# Tuning a nanobody against an actinomycete DUF5655 protein

The nanobody covers a face of β-strands, with adjoining loops and the edge of a helix, on a DUF5655 domain-containing protein from Actinomycetes.

Target: MAQQRPASAESTPEQVFSNSPERLRIYEAVGRALSGAVPATVHTTISQVAFRNRRGFAYVWNPRRHLKTDVPAVLSIVLPRRLESSRFKEIVHPSPGVWMHHLELRTVEDIDDEVAGWLEEAFAAAG

Starting nanobody: QVQLVESGGGLVQAGGSLRLSCAASGRISSSLNLGWFRQAPGKEREFVAAISLDKPNTYYADSVKGRFTISRDNAKNTVYLQMNSLKPEDTAVYYCAAMIMNFDDDVLVVSILYWGQGTQVTVSS

All structures here are predicted, and the binding outcomes are computed from them rather than measured. Numbering is sequential along each chain, not an antibody scheme. Swaps are always in the nanobody, and the baseline is the best design so far.

## CDR1 and the strand face

Ser31Asp/Pro56Gly/Phe103Leu changes one residue in each CDR. Ser31 grazes target Ile46, Ser47 and His66; the others have no steady contact. The swaps leave the predicted hold tighter and become the baseline. Asp31 packs on target Ile46 and forms a salt bridge with Arg65, a plausible contributor, though the other swaps could act through loop shape.

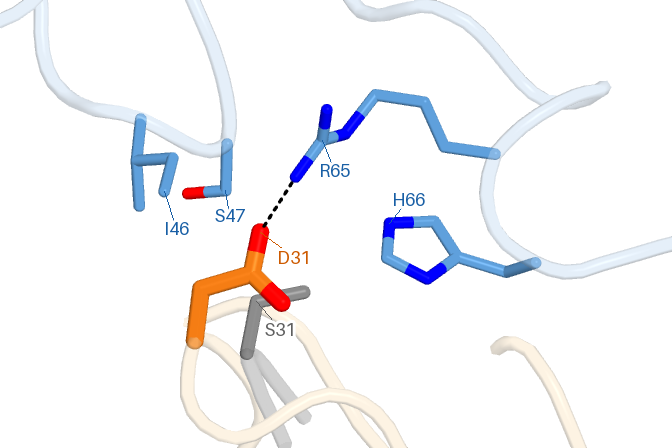
Ser31Asp beside target Ile46, Ser47, Arg65 and His66, with the old side chain gray, the new one orange and target residues blue. These views use one predicted model apiece and draw its polar contacts as dashes; some don't hold up in repeat predictions, and the text doesn't count them.

In Ser29Phe/Val107Leu/Val110Ile, Ser29 starts out brushing target Arg65 and His66, Val107 rests on target Arg55 and Val98, and Val110 on target Pro94. Modelled in complex, this variant is seemingly a weaker binder. Phe29 and Ile110 add no partners, and Leu107 loosens its packing, so it may fit less well than valine.

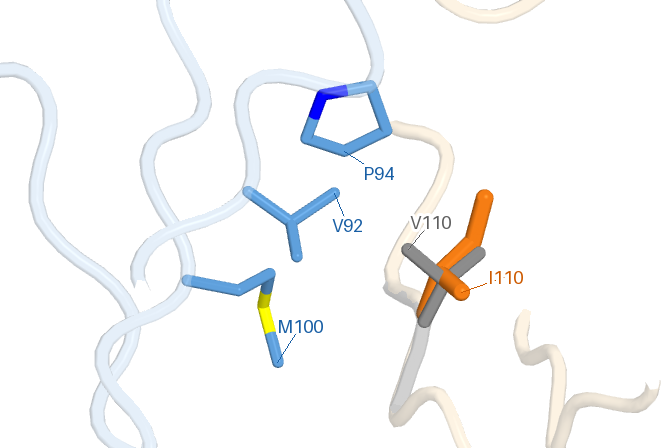
Val110Ile with target Val92, Pro94 and Met100.

Asn102Trp/Ile112Thr replaces an asparagine lying on target Tyr59 and an isoleucine skimming target Glu90, Val92 and His102. With these swaps, the nanobody is expected to bind about equally well, so the baseline stays. Trp102 adds target Gln48 and Trp61, and Thr112 hydrogen-bonds to target Glu90, but losses elsewhere, including Asp31's salt bridge, may offset that.

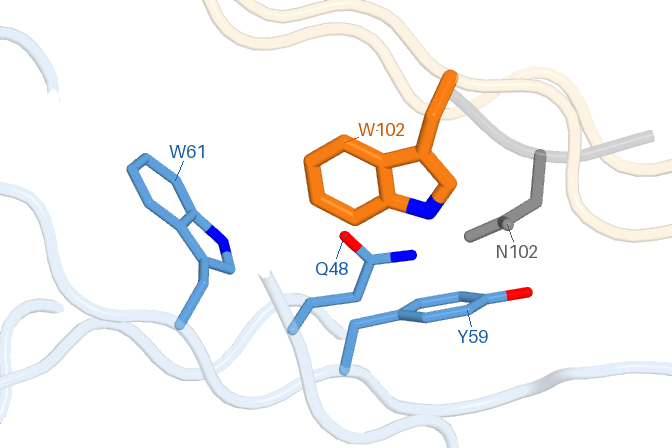
Asn102Trp with target Gln48, Tyr59 and Trp61.

Val109Ile/Val110Tyr enlarges two valines, the first against target Tyr59, Val78 and Met100, the second against Pro94. The predicted hold is looser. Tyr110 adds target Val92, but Ile109 loses Val78, suggesting that bulk alone is not enough.

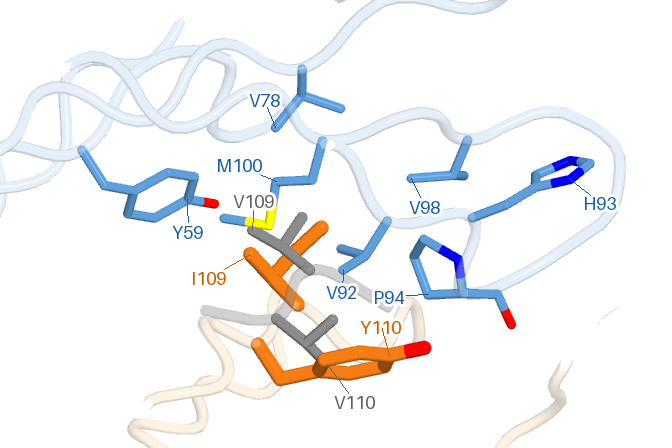
Val109Ile/Val110Tyr among target Tyr59, Val78, Val92, Pro94 and Met100.

Ser29Asn/Asp31Lys/Ile112Asn alters two light contacts and the aspartate paired with target Arg65. The modelled variant looks a far weaker binder. No reliable pose emerges, so repulsion between Lys31 and that arginine is only a guess.

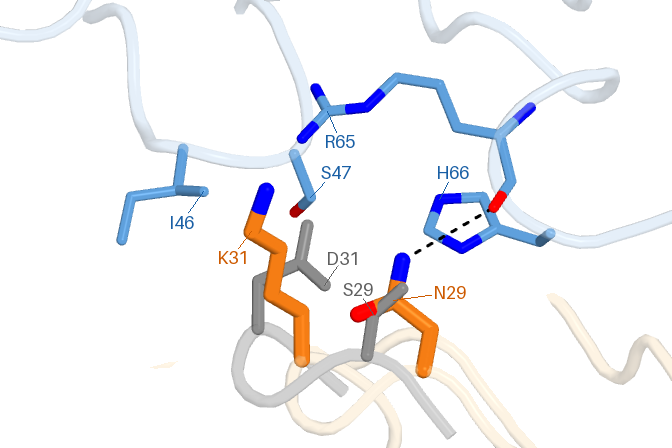
Asp31Lys and Ser29Asn near target Ile46, Ser47, Arg65 and His66.

Val110Ile/Ser111Leu changes the valine on target Pro94 and a serine hydrogen-bonded to target Trp61 and Ser76. Binding is predicted to be about the same, and neither swap is kept. Ile110 stays on Pro94, while Leu111 packs on target Trp61 and His102, perhaps making up for the lost hydrogen bonds.

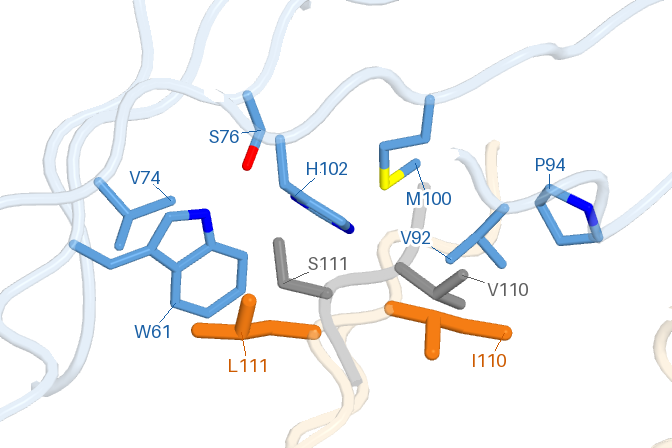
Ser111Leu and Val110Ile with target Trp61, Ser76, Pro94 and His102.

## The helix edge and the aromatic patch

Leu32Tyr/Leu113Ser replaces two leucines that touch target His66, with Leu113 also covering target Trp61 and Leu67. This leaves the computed grip looser. Tyr32 hydrogen-bonds to the His66 backbone, but Ser113 only grazes Leu67. Lost hydrophobic cover is a likely cost.

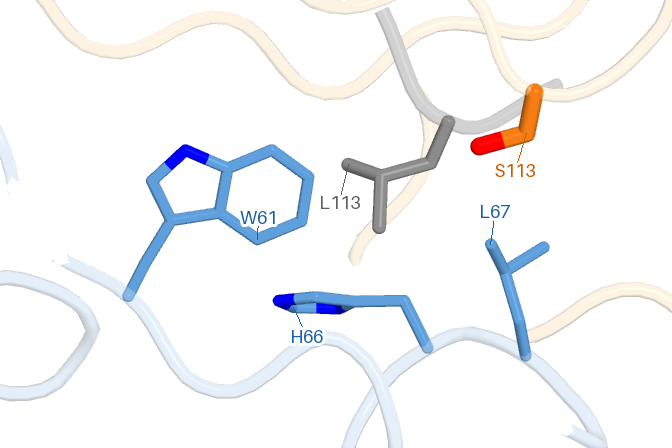
Leu113Ser with target Trp61, His66 and Leu67.

Asn102His/Val109Phe changes two residues on target Tyr59, where Val109 also meets target Val78 and Met100. In the model this is a far stronger binder, and it becomes the baseline. The nanobody's His102 hydrogen-bonds to target Gln48, and Phe109 spreads across target Gln48, Tyr59, Trp61, Ser76, Met100 and His102. A broad, flat ring probably suits this aromatic-rich patch, though the two swaps arrive together.

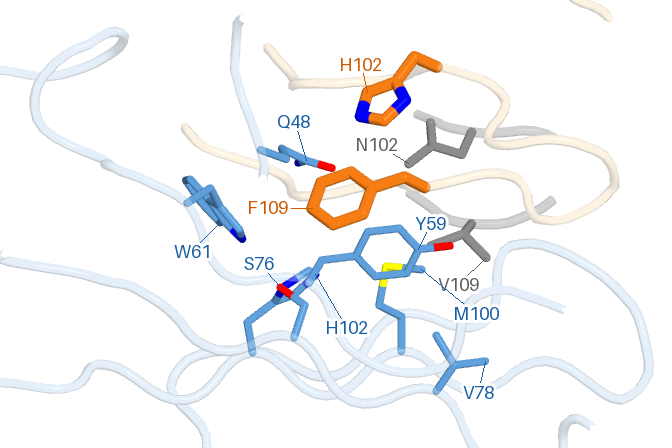
Val109Phe and Asn102His among target Gln48, Tyr59, Trp61, Ser76, Met100 and His102.

Leu32Ala/Phe109Leu shrinks the leucine on target His66 and the ring on that patch. With both made, the nanobody is expected to bind much worse. The pose shifts, Ala32 loses steady contact, and Leu109 reaches only target Tyr59, Val78 and Met100. Hydrophobicity apparently cannot replace the ring's reach.

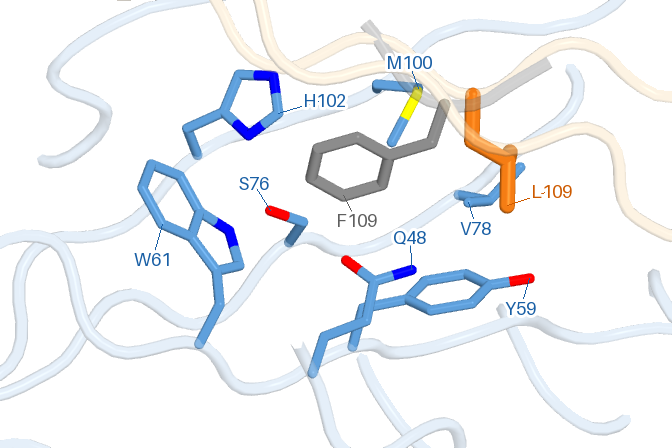
Phe109Leu with target Tyr59, Trp61, Val78, Met100 and His102.

Leu32Gln/Phe109Val revisits the same contacts with target His66 and the aromatic patch. The predicted hold is far looser. Gln32 still packs on His66 and adds a hydrogen bond, whereas Val109 keeps only target Tyr59 and Met100, so the missing ring is the likelier cause.

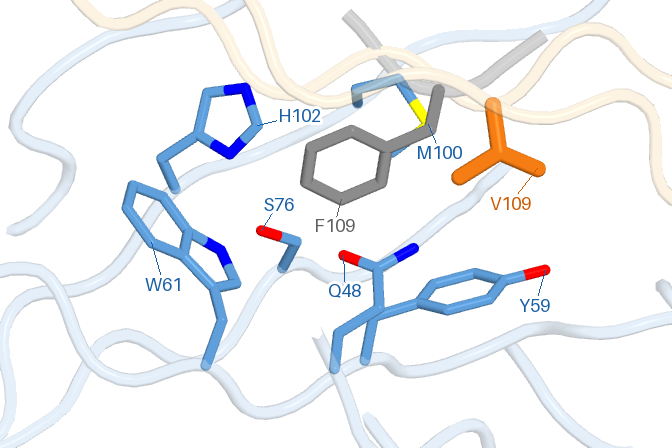
Phe109Val with target Gln48, Tyr59, Trp61, Ser76, Met100 and His102.

## Contacts around the rim

Leu108Ile/Tyr114Asn changes residues resting on target Pro94 and Leu67, respectively. The modelled variant appears to bind far more weakly. Ile108 merely brushes target Pro94 and Val98, and Asn114 has no steady partner. The pose shifts and Phe109 loses target Trp61 and His102, so these flanking residues may help seat the ring.

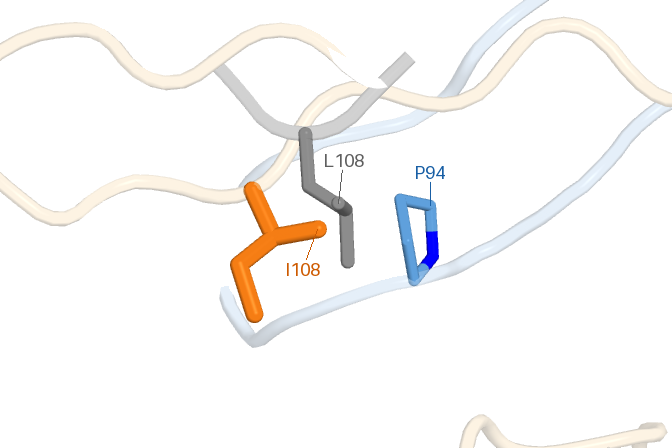
Leu108Ile beside target Pro94.

Asp31Phe/Leu32Gln takes out an aspartate that now only grazes target His66 and the leucine packed against it. Binding is expected to be about as good, and the baseline stands. Neither new residue makes steady contact, though nanobody Ser30 picks up His66. Both positions seem tolerant on this baseline, which further implicates Phe109Val in the Leu32Gln/Phe109Val result.

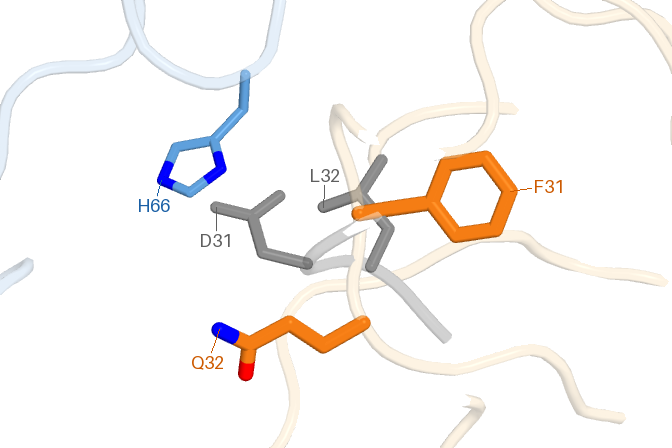
Asp31Phe/Leu32Gln near target His66.

Leu32Asn/Val110Ile pairs that leucine on target His66 with a valine that now packs on target Val92 and Pro94 and makes a backbone hydrogen bond to target His102. The predicted hold is tighter, and this becomes the baseline. Asn32 has no steady contact, and Ile110 keeps valine's partners. Nanobody framework residues Phe37 and Phe47 settle onto target Val92 and Pro94, but they do so in weaker variants too, so the contacts don't explain the gain.

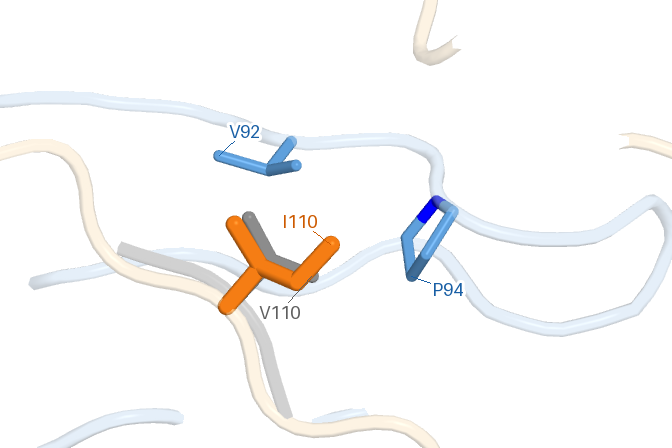
Val110Ile with target Val92 and Pro94.

## Along CDR3

Ile100Met/Phe109Val replaces an isoleucine on target Trp61 and His66, plus the ring on the aromatic patch. Modelled in complex, it is seemingly a much weaker binder. The pose shifts, Met100 of the nanobody retains only target Trp61, and Val109 only target Tyr59 and Met100. Again, losing the ring probably matters.

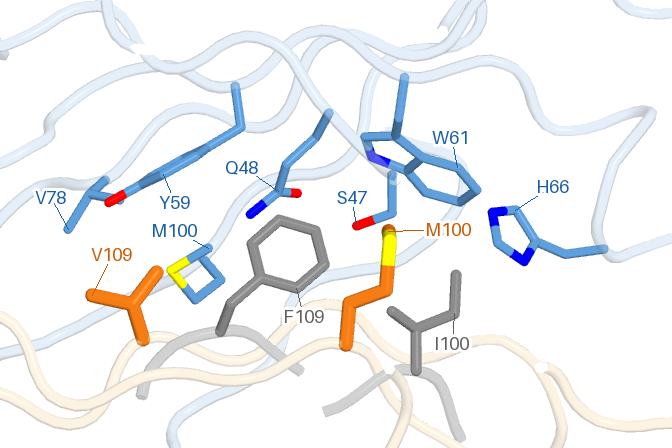
Phe109Val and Ile100Met with target Gln48, Tyr59, Trp61, His66 and Met100.

Asp104Tyr/Asp106Glu/Ile112Arg alters the polar contacts. Asp104 forms a salt bridge with target Arg52 and a hydrogen bond with Tyr59, Asp106 pairs with target Arg54, and Ile112 packs on target Glu90 and bonds to it through the backbone. With these swaps, binding is predicted to be far worse. The pose shifts, Tyr104 moves to target Gln4, Arg5 and His43, and Glu106 has no steady partner. Arg112 gains a salt bridge with Glu90, apparently too little to replace those lost at the basic patch.

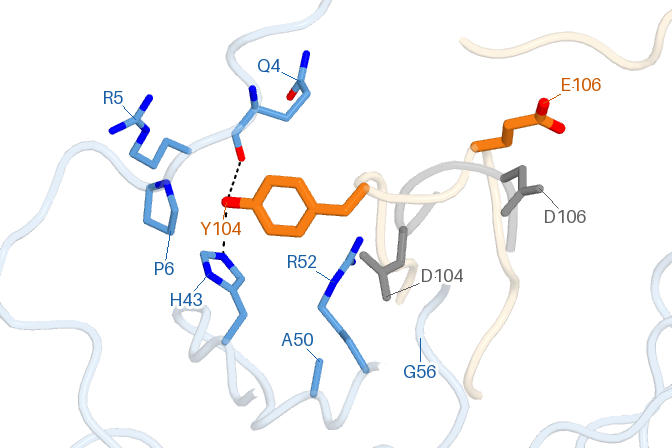
Asp104Tyr/Asp106Glu with target Gln4, Arg5, His43 and Arg52.

Phe109Val/Ser111Met changes the ring and a serine that lies against target Trp61 and His102 while hydrogen-bonding to Glu90. The computed hold is far looser. Met111 covers target Gln48, Tyr59, Trp61 and His102, much of the ground Val109 gives up, yet a flexible neighbor seems a poor substitute for the ring. The hydrogen bonds from nanobody positions 111 and 112 to Glu90 also disappear.

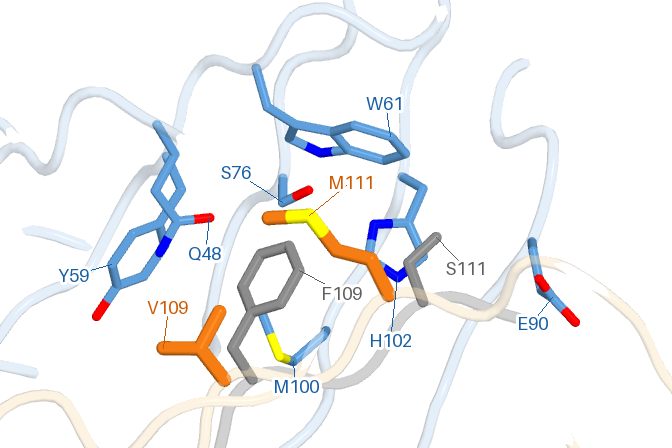
Phe109Val/Ser111Met among target Gln48, Tyr59, Trp61, Glu90, Met100 and His102.

## What this surface wants

The best design carries Ser31Asp/Leu32Asn/Pro56Gly/Asn102His/Phe103Leu/Val109Phe/Val110Ile. It is predicted to bind far better than the start, with a confidently modelled interface.

Final nanobody: QVQLVESGGGLVQAGGSLRLSCAASGRISSDNNLGWFRQAPGKEREFVAAISLDKGNTYYADSVKGRFTISRDNAKNTVYLQMNSLKPEDTAVYYCAAMIMHLDDDVLFISILYWGQGTQVTVSS

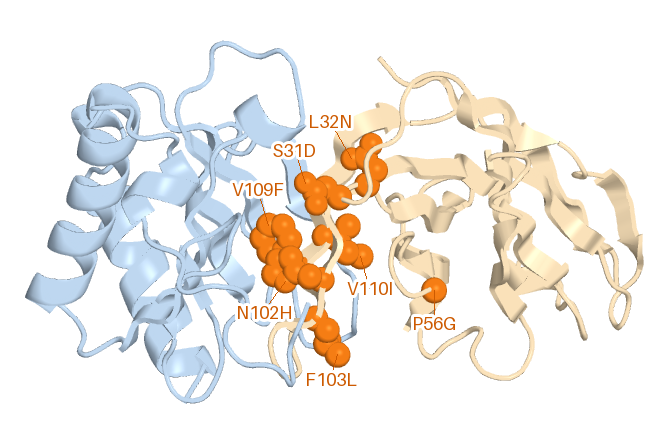
The whole final complex, with the target pale blue, the nanobody pale orange and side chains that differ from the start as orange spheres.

The predictions favor an interface carried by CDR3, above all by phenylalanine at 109 over the target's Tyr59, Trp61 and Met100. Every variant that trades it for leucine or valine is predicted to bind far worse, although each includes another swap. Histidine at nanobody position 102 accompanies it, hydrogen-bonding to target Gln48.

Around that center, the models favor hydrophobic side chains: nanobody Leu108 and Ile110 at the target's Val92–Pro94 edge, and nanobody Ile100, Leu113 and Tyr114 along target Trp61, His66 and Leu67. They also favor aspartates at 104 and 106, facing target Arg52 and Arg54, and hydrogen bonds from 111 and 112 to target Glu90. Nanobody positions 31 and 32 look more forgiving once Phe109 is present.

On these predictions, avoid an aliphatic residue at 109, small polar residues at 113 or 114, and disturbing the acidic pair. Be wary, too, of lysine at 31, near target Arg65. These cautions come from combined swaps, so each individual effect remains an inference.